Engineer: How does a small helical protein grip a surface where aromatic rings, prolines and aliphatic side chains lie among charged groups? It has to cover the greasy parts without stranding polar atoms away from water. That is the problem posed by this translation initiation factor IF-2 domain-containing protein from Pentapetalae.

The target sequence, possibly one domain of the protein, is: MTPQPLKIRADVEMKCFQFDGVLHIKEAMRKAEAVGNKDCPVKIKLVAPPAYVLNTQTLDKEQGISILHNAIAACREEIQRHKGNLTVKEEPRVVSEKEERLLAEEFKKLGQENDEVSGDEDSEEEEDTGMGELDLENSGHVITD

The starting minibinder, 88 residues long, is: SDDRYRFYEEIERENKEPLKELFRRLREMKEEYEEGGEFSEEEYKELRREMFRVAYELIKKRGDMSREEAYRLAYEMMFKMIQWVFLR

In silico complex, binder last:
Amino acid sequence: MTPQPLKIRADVEMKCFQFDGVLHIKEAMRKAEAVGNKDCPVKIKLVAPPAYVLNTQTLDKEQGISILHNAIAACREEIQRHKGNLTVKEEPRVVSEKEERLLAEEFKKLGQENDEVSGDEDSEEEEDTGMGELDLENSGHVITD
Amino acid sequence: SDDRYRFYEEIERENKEPLKELFRRLREMKEEYEEGGEFSEEEYKELRREMFRVAYELIKKRGDMSREEAYRLAYEMMFKMIQWVFLR
């Protein structure tokens, strides 16, 4: 009788509003996944900006929780080097089959809605209207009040 | 809460045509990056400016809000769209 792997999940928010912030988030995600190994492979996926989920599977609950904590730390370290931030919304935890199914349904719904917007028909060219350079990122730090 | 996120989704869904070319160009940039590890900064800068402009117009049209609030929401909406394409 082979033990079934436990599924461990963590939920985080990640933001980086620098010019190439999306690339920094991508690198942070790669570094978080690099923390994983054959026994506890780590995956991180976008749920809906700014929300991301980290997952692993393991036969050892403590190992799985620990590796997700390490993955989060690696992710945070990388994004902080580029003036981003990571906030933990749900700490690493074992998720049940029922909870996983509910989350999968939510994730599927979000994916379908966004895919509809990204159609691929031919388009007209549009030019920059003089909004200015990415100075918006520099001034964007104080737009909200 | 995610009310602001649902607001952006509604705008995107209701305004597919204005956003279609922007998403196409984002997809091309993502593919270029995945293939070679980089993409044109000049093209990306131009695309971001256009995305912001379009987002701002759509948000102002829909909402009864101050100029400053619409500016902030447009910036966040632009970033959401980029993340959605690049990180999925």

Analyst: Every structure and binding outcome here comes from prediction, and none from measurement. The starting design has no reliable placement on the target, so its residues have no contacts we can trust.

Engineer: Round 1 puts E12V/R25K into the binder's first and second helices. What happens?

Analyst: The pair underperforms the start in silico. The placement stays uncertain, and the effects of losing an acid and exchanging one base for another cannot be separated.

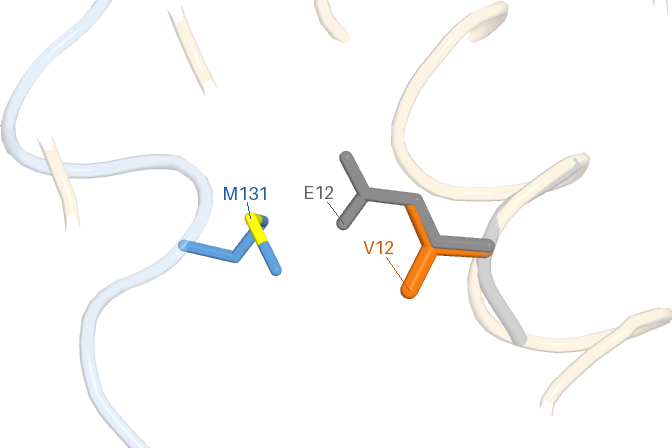
Binder mutation E12V near target M131, with the old binder laid onto the new pose, the old side chain gray, the new one orange and the target's residues blue. The close-ups each come from a single predicted structure, whose polar contacts are dashed; the description keeps to bonds found in a majority of the models.

Engineer: Each round builds on the running best, so we return to the start. What about R27L in helix 2?

Analyst: Trading that positive charge for a hydrophobic side chain is predicted to impair binding. No dependable contacts emerge to explain why.

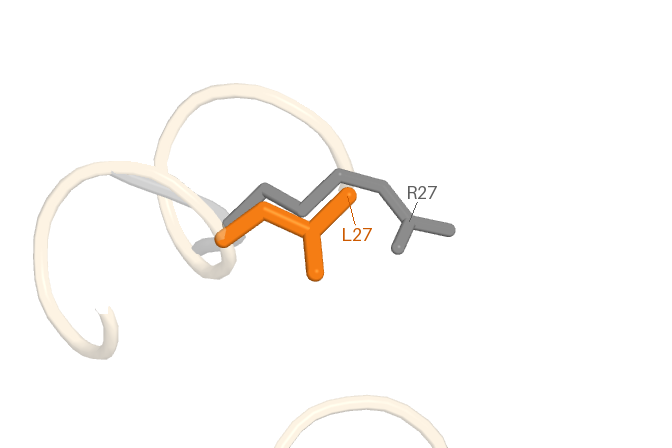
R27L, with the old binder laid onto the new pose and no target residue close enough to draw.

Engineer: Round 3 is E12D, keeping the acid but shortening it by one carbon.

Analyst: It is predicted to be tolerated, without a gain. The binder still has no settled position, and the mutation is not kept.

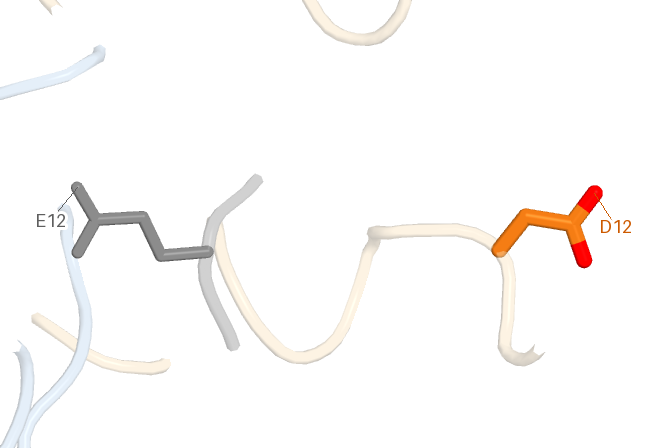
E12D, with the old binder overlaid on the new pose and no target residue within drawing range.

Engineer: And R13H next door, replacing a long cation with a mostly neutral ring?

Analyst: The prediction is essentially unchanged. Neither residue has a credible partner on the target in these models, and R13 stays.

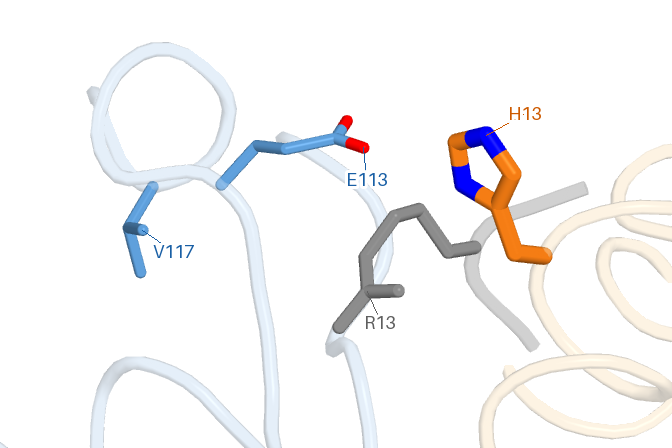
R13H with target E113 and V117.

Engineer: Round 5 combines K45R in helix 3 with Q83D in helix 4.

Analyst: Together they are predicted to be damaging. One preserves a positive charge and the other adds a negative one, but this round cannot assign the loss to either.

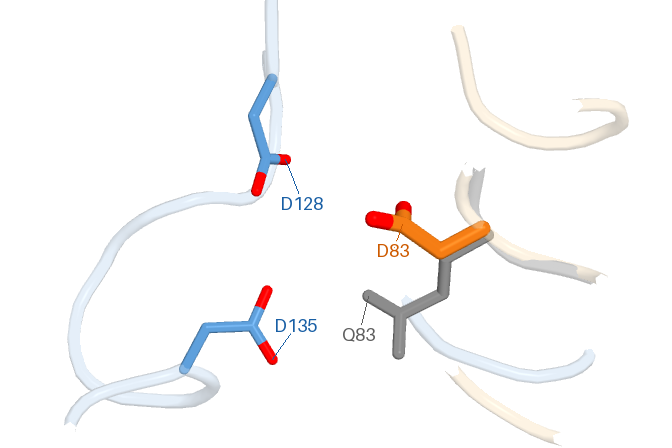
Q83D with target D128 and D135, the old binder laid onto the new pose.

Engineer: What about E12K/F86M, a charge reversal in helix 1 plus the loss of a ring in helix 4?

Analyst: This variant underperforms in silico. Its docking is too uncertain to suggest a cause.

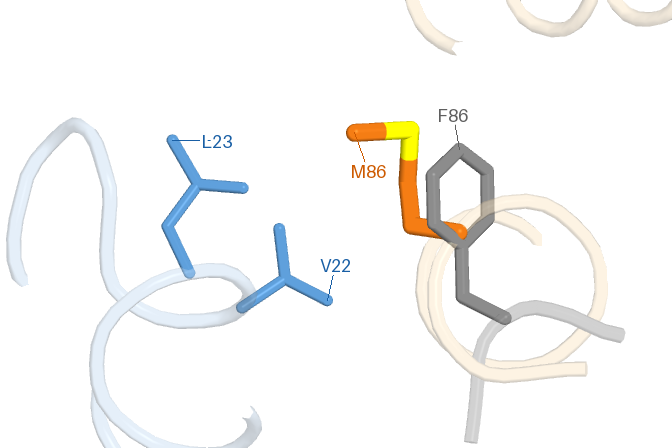
F86M with target V22 and L23.

Engineer: Round 7 reverses a charge in helix 2 with E21R.

Analyst: That is predicted to impair binding, with no trustworthy interface to account for it. The target is rich in acids, but added positive charge does not appear sufficient by itself.

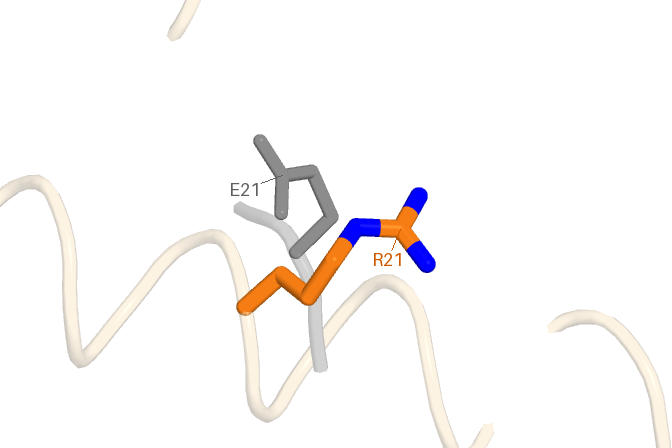
E21R, with the old binder superposed on the new pose and no target residue near enough to show.

Engineer: Round 8 takes Q83D alone.

Analyst: It underperforms the start in silico, so it is unfavorable even without K45R. Aspartate is a poor helix former and might also repel an acidic target, though there are no firm contacts to support either idea.

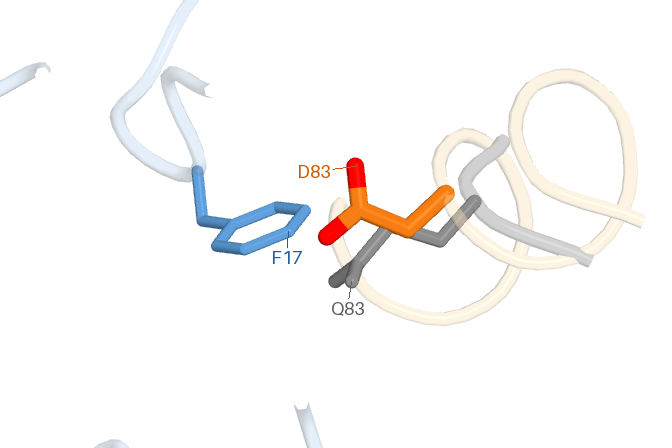
Q83D with target F17, the old binder laid onto the new pose.

Engineer: How does Y75R fare, exchanging an aromatic ring in helix 4 for a cation?

Analyst: It comes out about level in silico. The arginine only grazes target F17, which apparently adds little, and Y75 is retained.

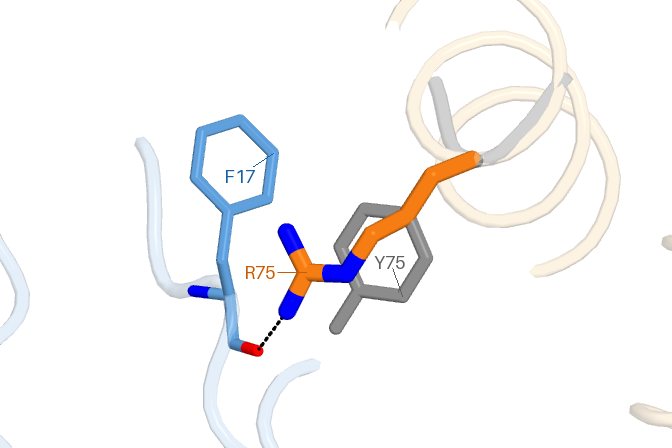
Y75R with target F17, the old binder overlaid on the new pose.

Engineer: Round 10 is R49I, putting a branched hydrophobic residue into helix 3.

Analyst: The swap is predicted to be tolerated. It yields no convincing binding arrangement and is left behind.

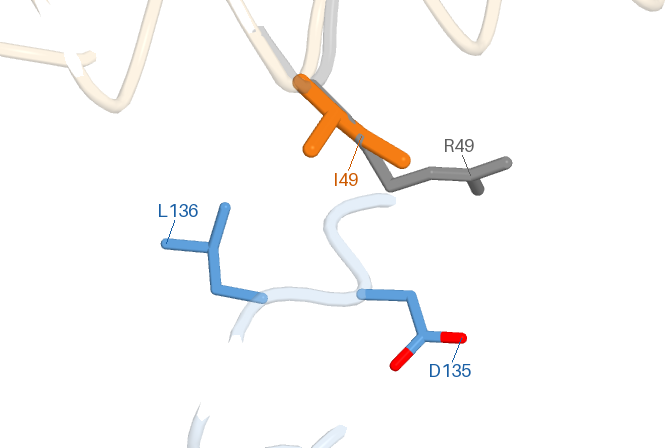
R49I with target D135 and L136, the old binder superposed on the new pose.

Engineer: And R72K, one base for another in helix 4?

Analyst: Predicted binding is much the same, and the placement remains unresolved. The start is still the running best.

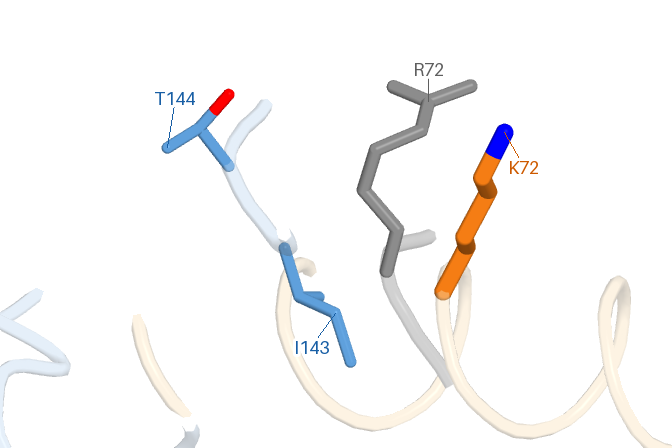
R72K with target I143 and T144.

Engineer: Round 12 tries E12N, a shorter, neutral amide in place of the acid.

Analyst: Like aspartate, asparagine is predicted to be tolerated and is not adopted. With the docking undefined, neither shortening this side chain nor neutralizing it seems to matter much.

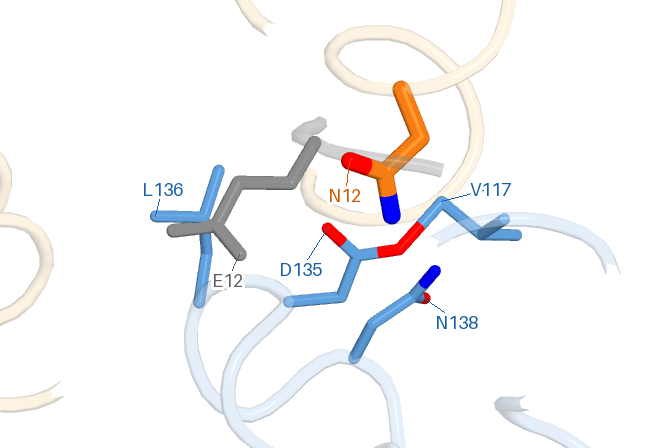
E12N with target V117, D135, L136 and N138, the old binder laid onto the new pose.

Engineer: Round 13 is K80Y in helix 4, where the lysine has no assignable partner.

Analyst: K80Y outperforms the start in silico and becomes the running best. The binder now has a credible pose, with Y80 resting against target F17, P49 and P50. Aromatic rings pair well with both phenylalanine and proline, so tyrosine plausibly ties these two target loops to the binder in a way that flexible, charged lysine does not.

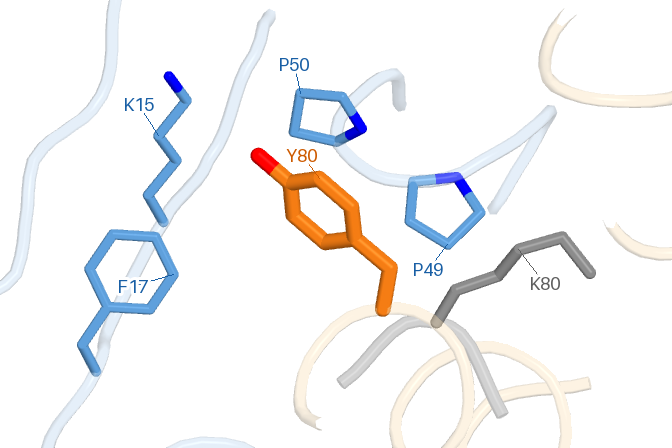
K80Y with target K15, F17, P49 and P50, the old binder overlaid on the new pose.

Engineer: With Y80 in place, round 14 makes F86L. What does the phenylalanine touch?

Analyst: Binder F86 lies against V22 and L23 on a target helix. The mutation is predicted to be severely damaging, and the defined pose disappears. Leucine is hydrophobic too, so the ring's size or flat shape probably matters. The earlier loss with E12K/F86M fits that reading, without isolating it.

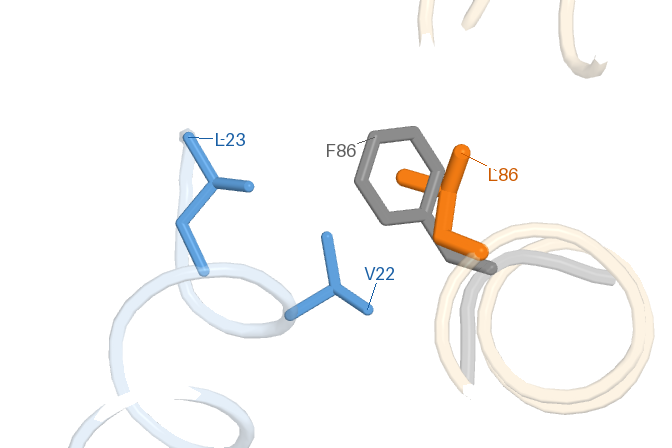
F86L with target V22 and L23, the variant laid onto the earlier design's pose.

Engineer: Round 15 is R48L/E76D. Where do those sit?

Analyst: R48, in binder helix 3, leans on target F19 and hydrogen bonds to its backbone. E76, in helix 4, contacts target F17. The pair is predicted to impair binding greatly, leaving no reliable placement. Leucine's side chain cannot donate that hydrogen bond, and aspartate has less reach than glutamate, so either or both could be responsible.

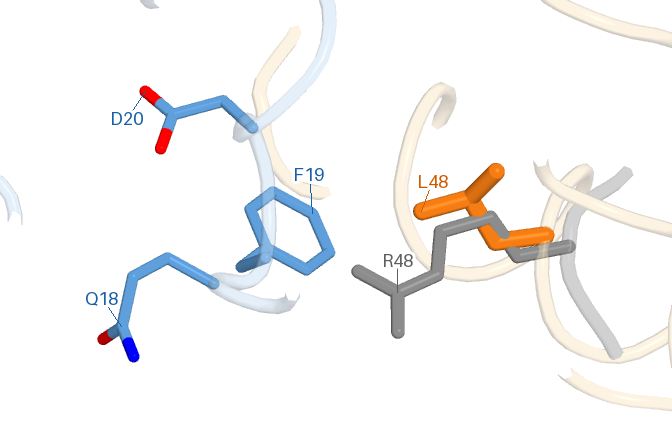
R48L with target Q18, F19 and D20, the variant laid onto the earlier design's pose.

Engineer: Round 16 adds F79H to the K80Y design.

Analyst: F79, in helix 4, sits against target F17 and Q18. Histidine is predicted to improve binding by a large margin, making F79H/K80Y the running best. H79 still touches F17 and now hydrogen bonds to its backbone. The pose shifts, and binder Y75 gains a bond to the F17 backbone as well. Loops often leave backbone groups unpaired, so the likely benefit is a ring that offers a polar partner while still packing.

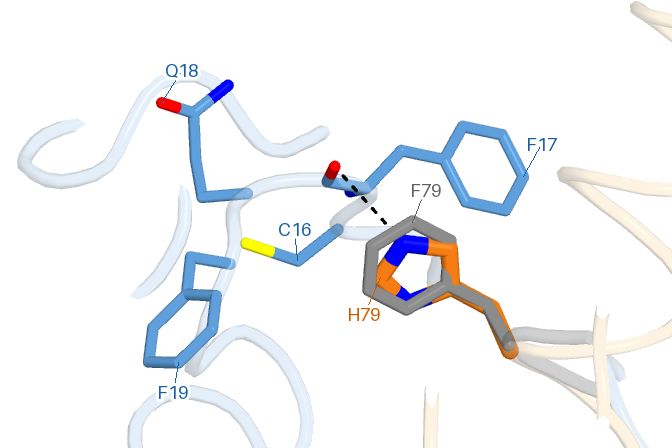
F79H with target C16, F17, Q18 and F19, the old binder laid onto the new pose.

Engineer: Round 17 puts histidine at the neighboring position, Y80H.

Analyst: Y80 spans target F17, P49 and P50. Its replacement underperforms badly in silico, so tyrosine stays. The binder adopts a different pose in which H80 reaches only P49. Taken with the original lysine, this suggests that the position needs a large aromatic surface to bridge both loops.

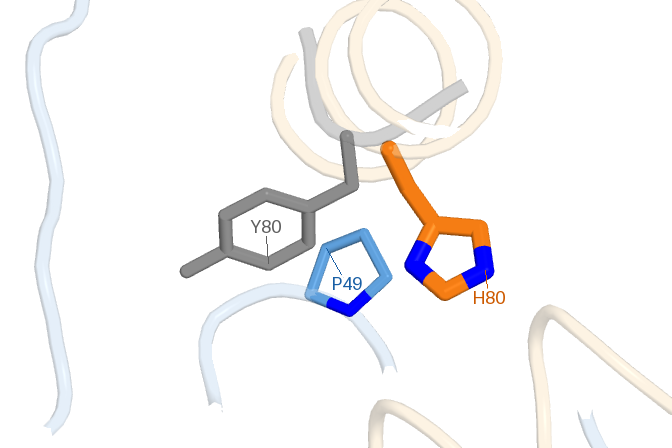
Y80H with target P49, the old binder superposed on the new pose.

Engineer: Round 18 is E9L/F23Y, in binder helices 1 and 2.

Analyst: Neither original residue has a consistent contact with the target. The pair is predicted to be advantageous and joins the running best. L9 now meets target V117, and Y23 meets S118. As the pose shifts, binder R27 gains a hydrogen bond to the S118 backbone, and binder W84 gains one to target N114.

There are apparent costs. Binder E34 loses its salt bridge to target K26, binder Q83 leaves target P49, and binder R4 approaches the like-charged target K15. Better coverage of the target helix around V117 may outweigh these, but neither mutation can be credited alone.

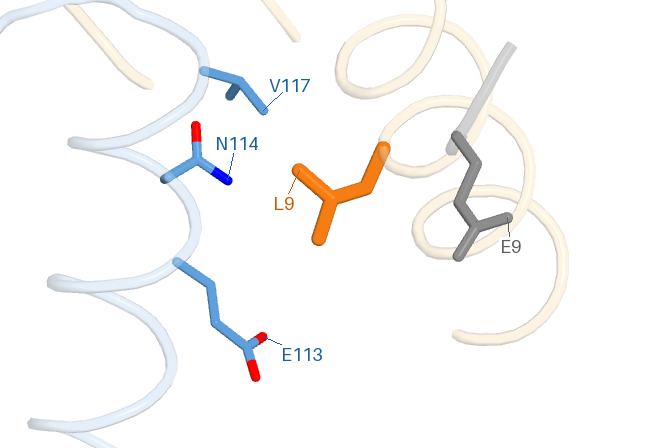
E9L with target E113, N114 and V117, the old binder overlaid on the new pose.

Engineer: Round 19 makes L9E/R88I, restoring the glutamate and changing the binder's C-terminal residue.

Analyst: L9 covers target V117. R88 hydrogen bonds to the backbones of target L46, V47 and F107 while lying against L46 and F107. The combination is predicted to be highly damaging and is discarded. E9 has no persistent contact, and I88 keeps only the packing against L46.

The pose moves too. Binder Y5 loses its bond to target N114, while binder E12 and Y23 come off V117 and S118. New packing of binder Y5, Q83 and W84 against target P50, P49 and L46, respectively, apparently fails to compensate. Losing the backbone bonds is a plausible cause, but so is losing the leucine.

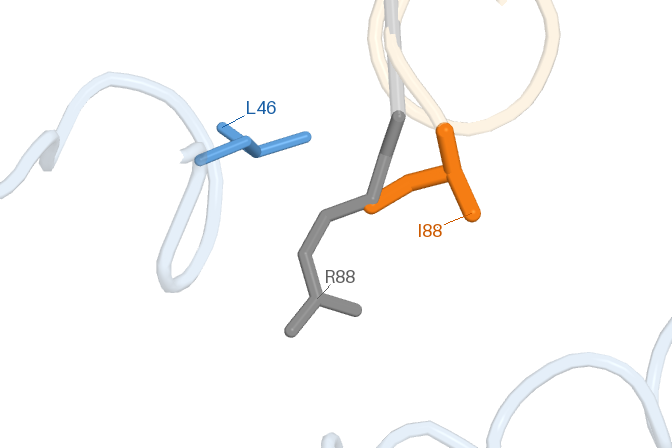
R88I with target L46, the old binder laid onto the new pose.

Engineer: Which design is best overall?

Analyst: The one from round 18, carrying E9L/F23Y/F79H/K80Y. It far outperforms the start in silico, and its interface is predicted with confidence.

Its sequence is: SDDRYRFYLEIERENKEPLKELYRRLREMKEEYEEGGEFSEEEYKELRREMFRVAYELIKKRGDMSREEAYRLAYEMMHYMIQWVFLR

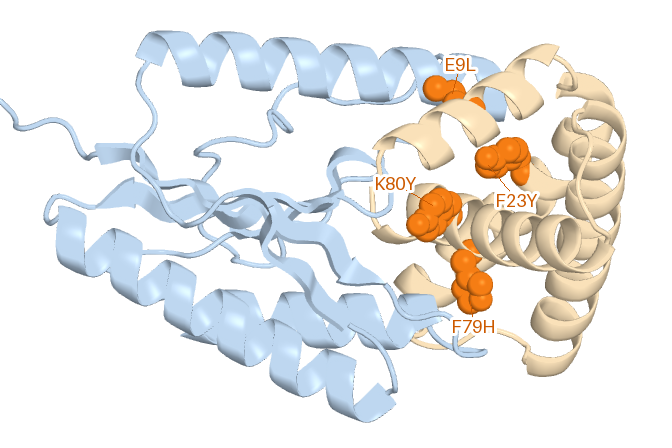
The whole final complex, with the target pale blue, the binder pale orange and the side chains that differ from the start shown as orange spheres.

Engineer: What does this target want from a binder?

Analyst: The predictions favor ring packing combined with hydrogen bonds to the target's backbone. The clearest evidence comes from single mutations in binder helix 4. Position 80 favors a large aromatic across target F17, P49 and P50. Position 79 favors histidine, which packs against F17 and bonds to its backbone. Position 86 favors phenylalanine over leucine beside target V22.

Paired mutations give less certain support for arginine at 48, bonding to the target F19 backbone, and glutamate at 76, beside F17. The same caution applies to arginine at 88, bonding to the backbone of target L46, V47 and F107, and to leucine at 9 with tyrosine at 23, covering V117 and S118.

Other roles rest on the modelled contacts. Binder W84 and L87 supply broad hydrophobic packing, Y44 and Y75 bond to the backbone of the F17 to F19 loop, Y5 bonds to target N114, and Q83 bonds to target Y52.

The predictions argue against shrinking the aromatics at 80 and 86, placing aspartate at 83 and, more tentatively, replacing the arginines at 48 and 88 with aliphatic residues. They favor choosing each ring for its local partner: a small polar one where the target offers backbone, and a broad one where it offers phenylalanine and proline.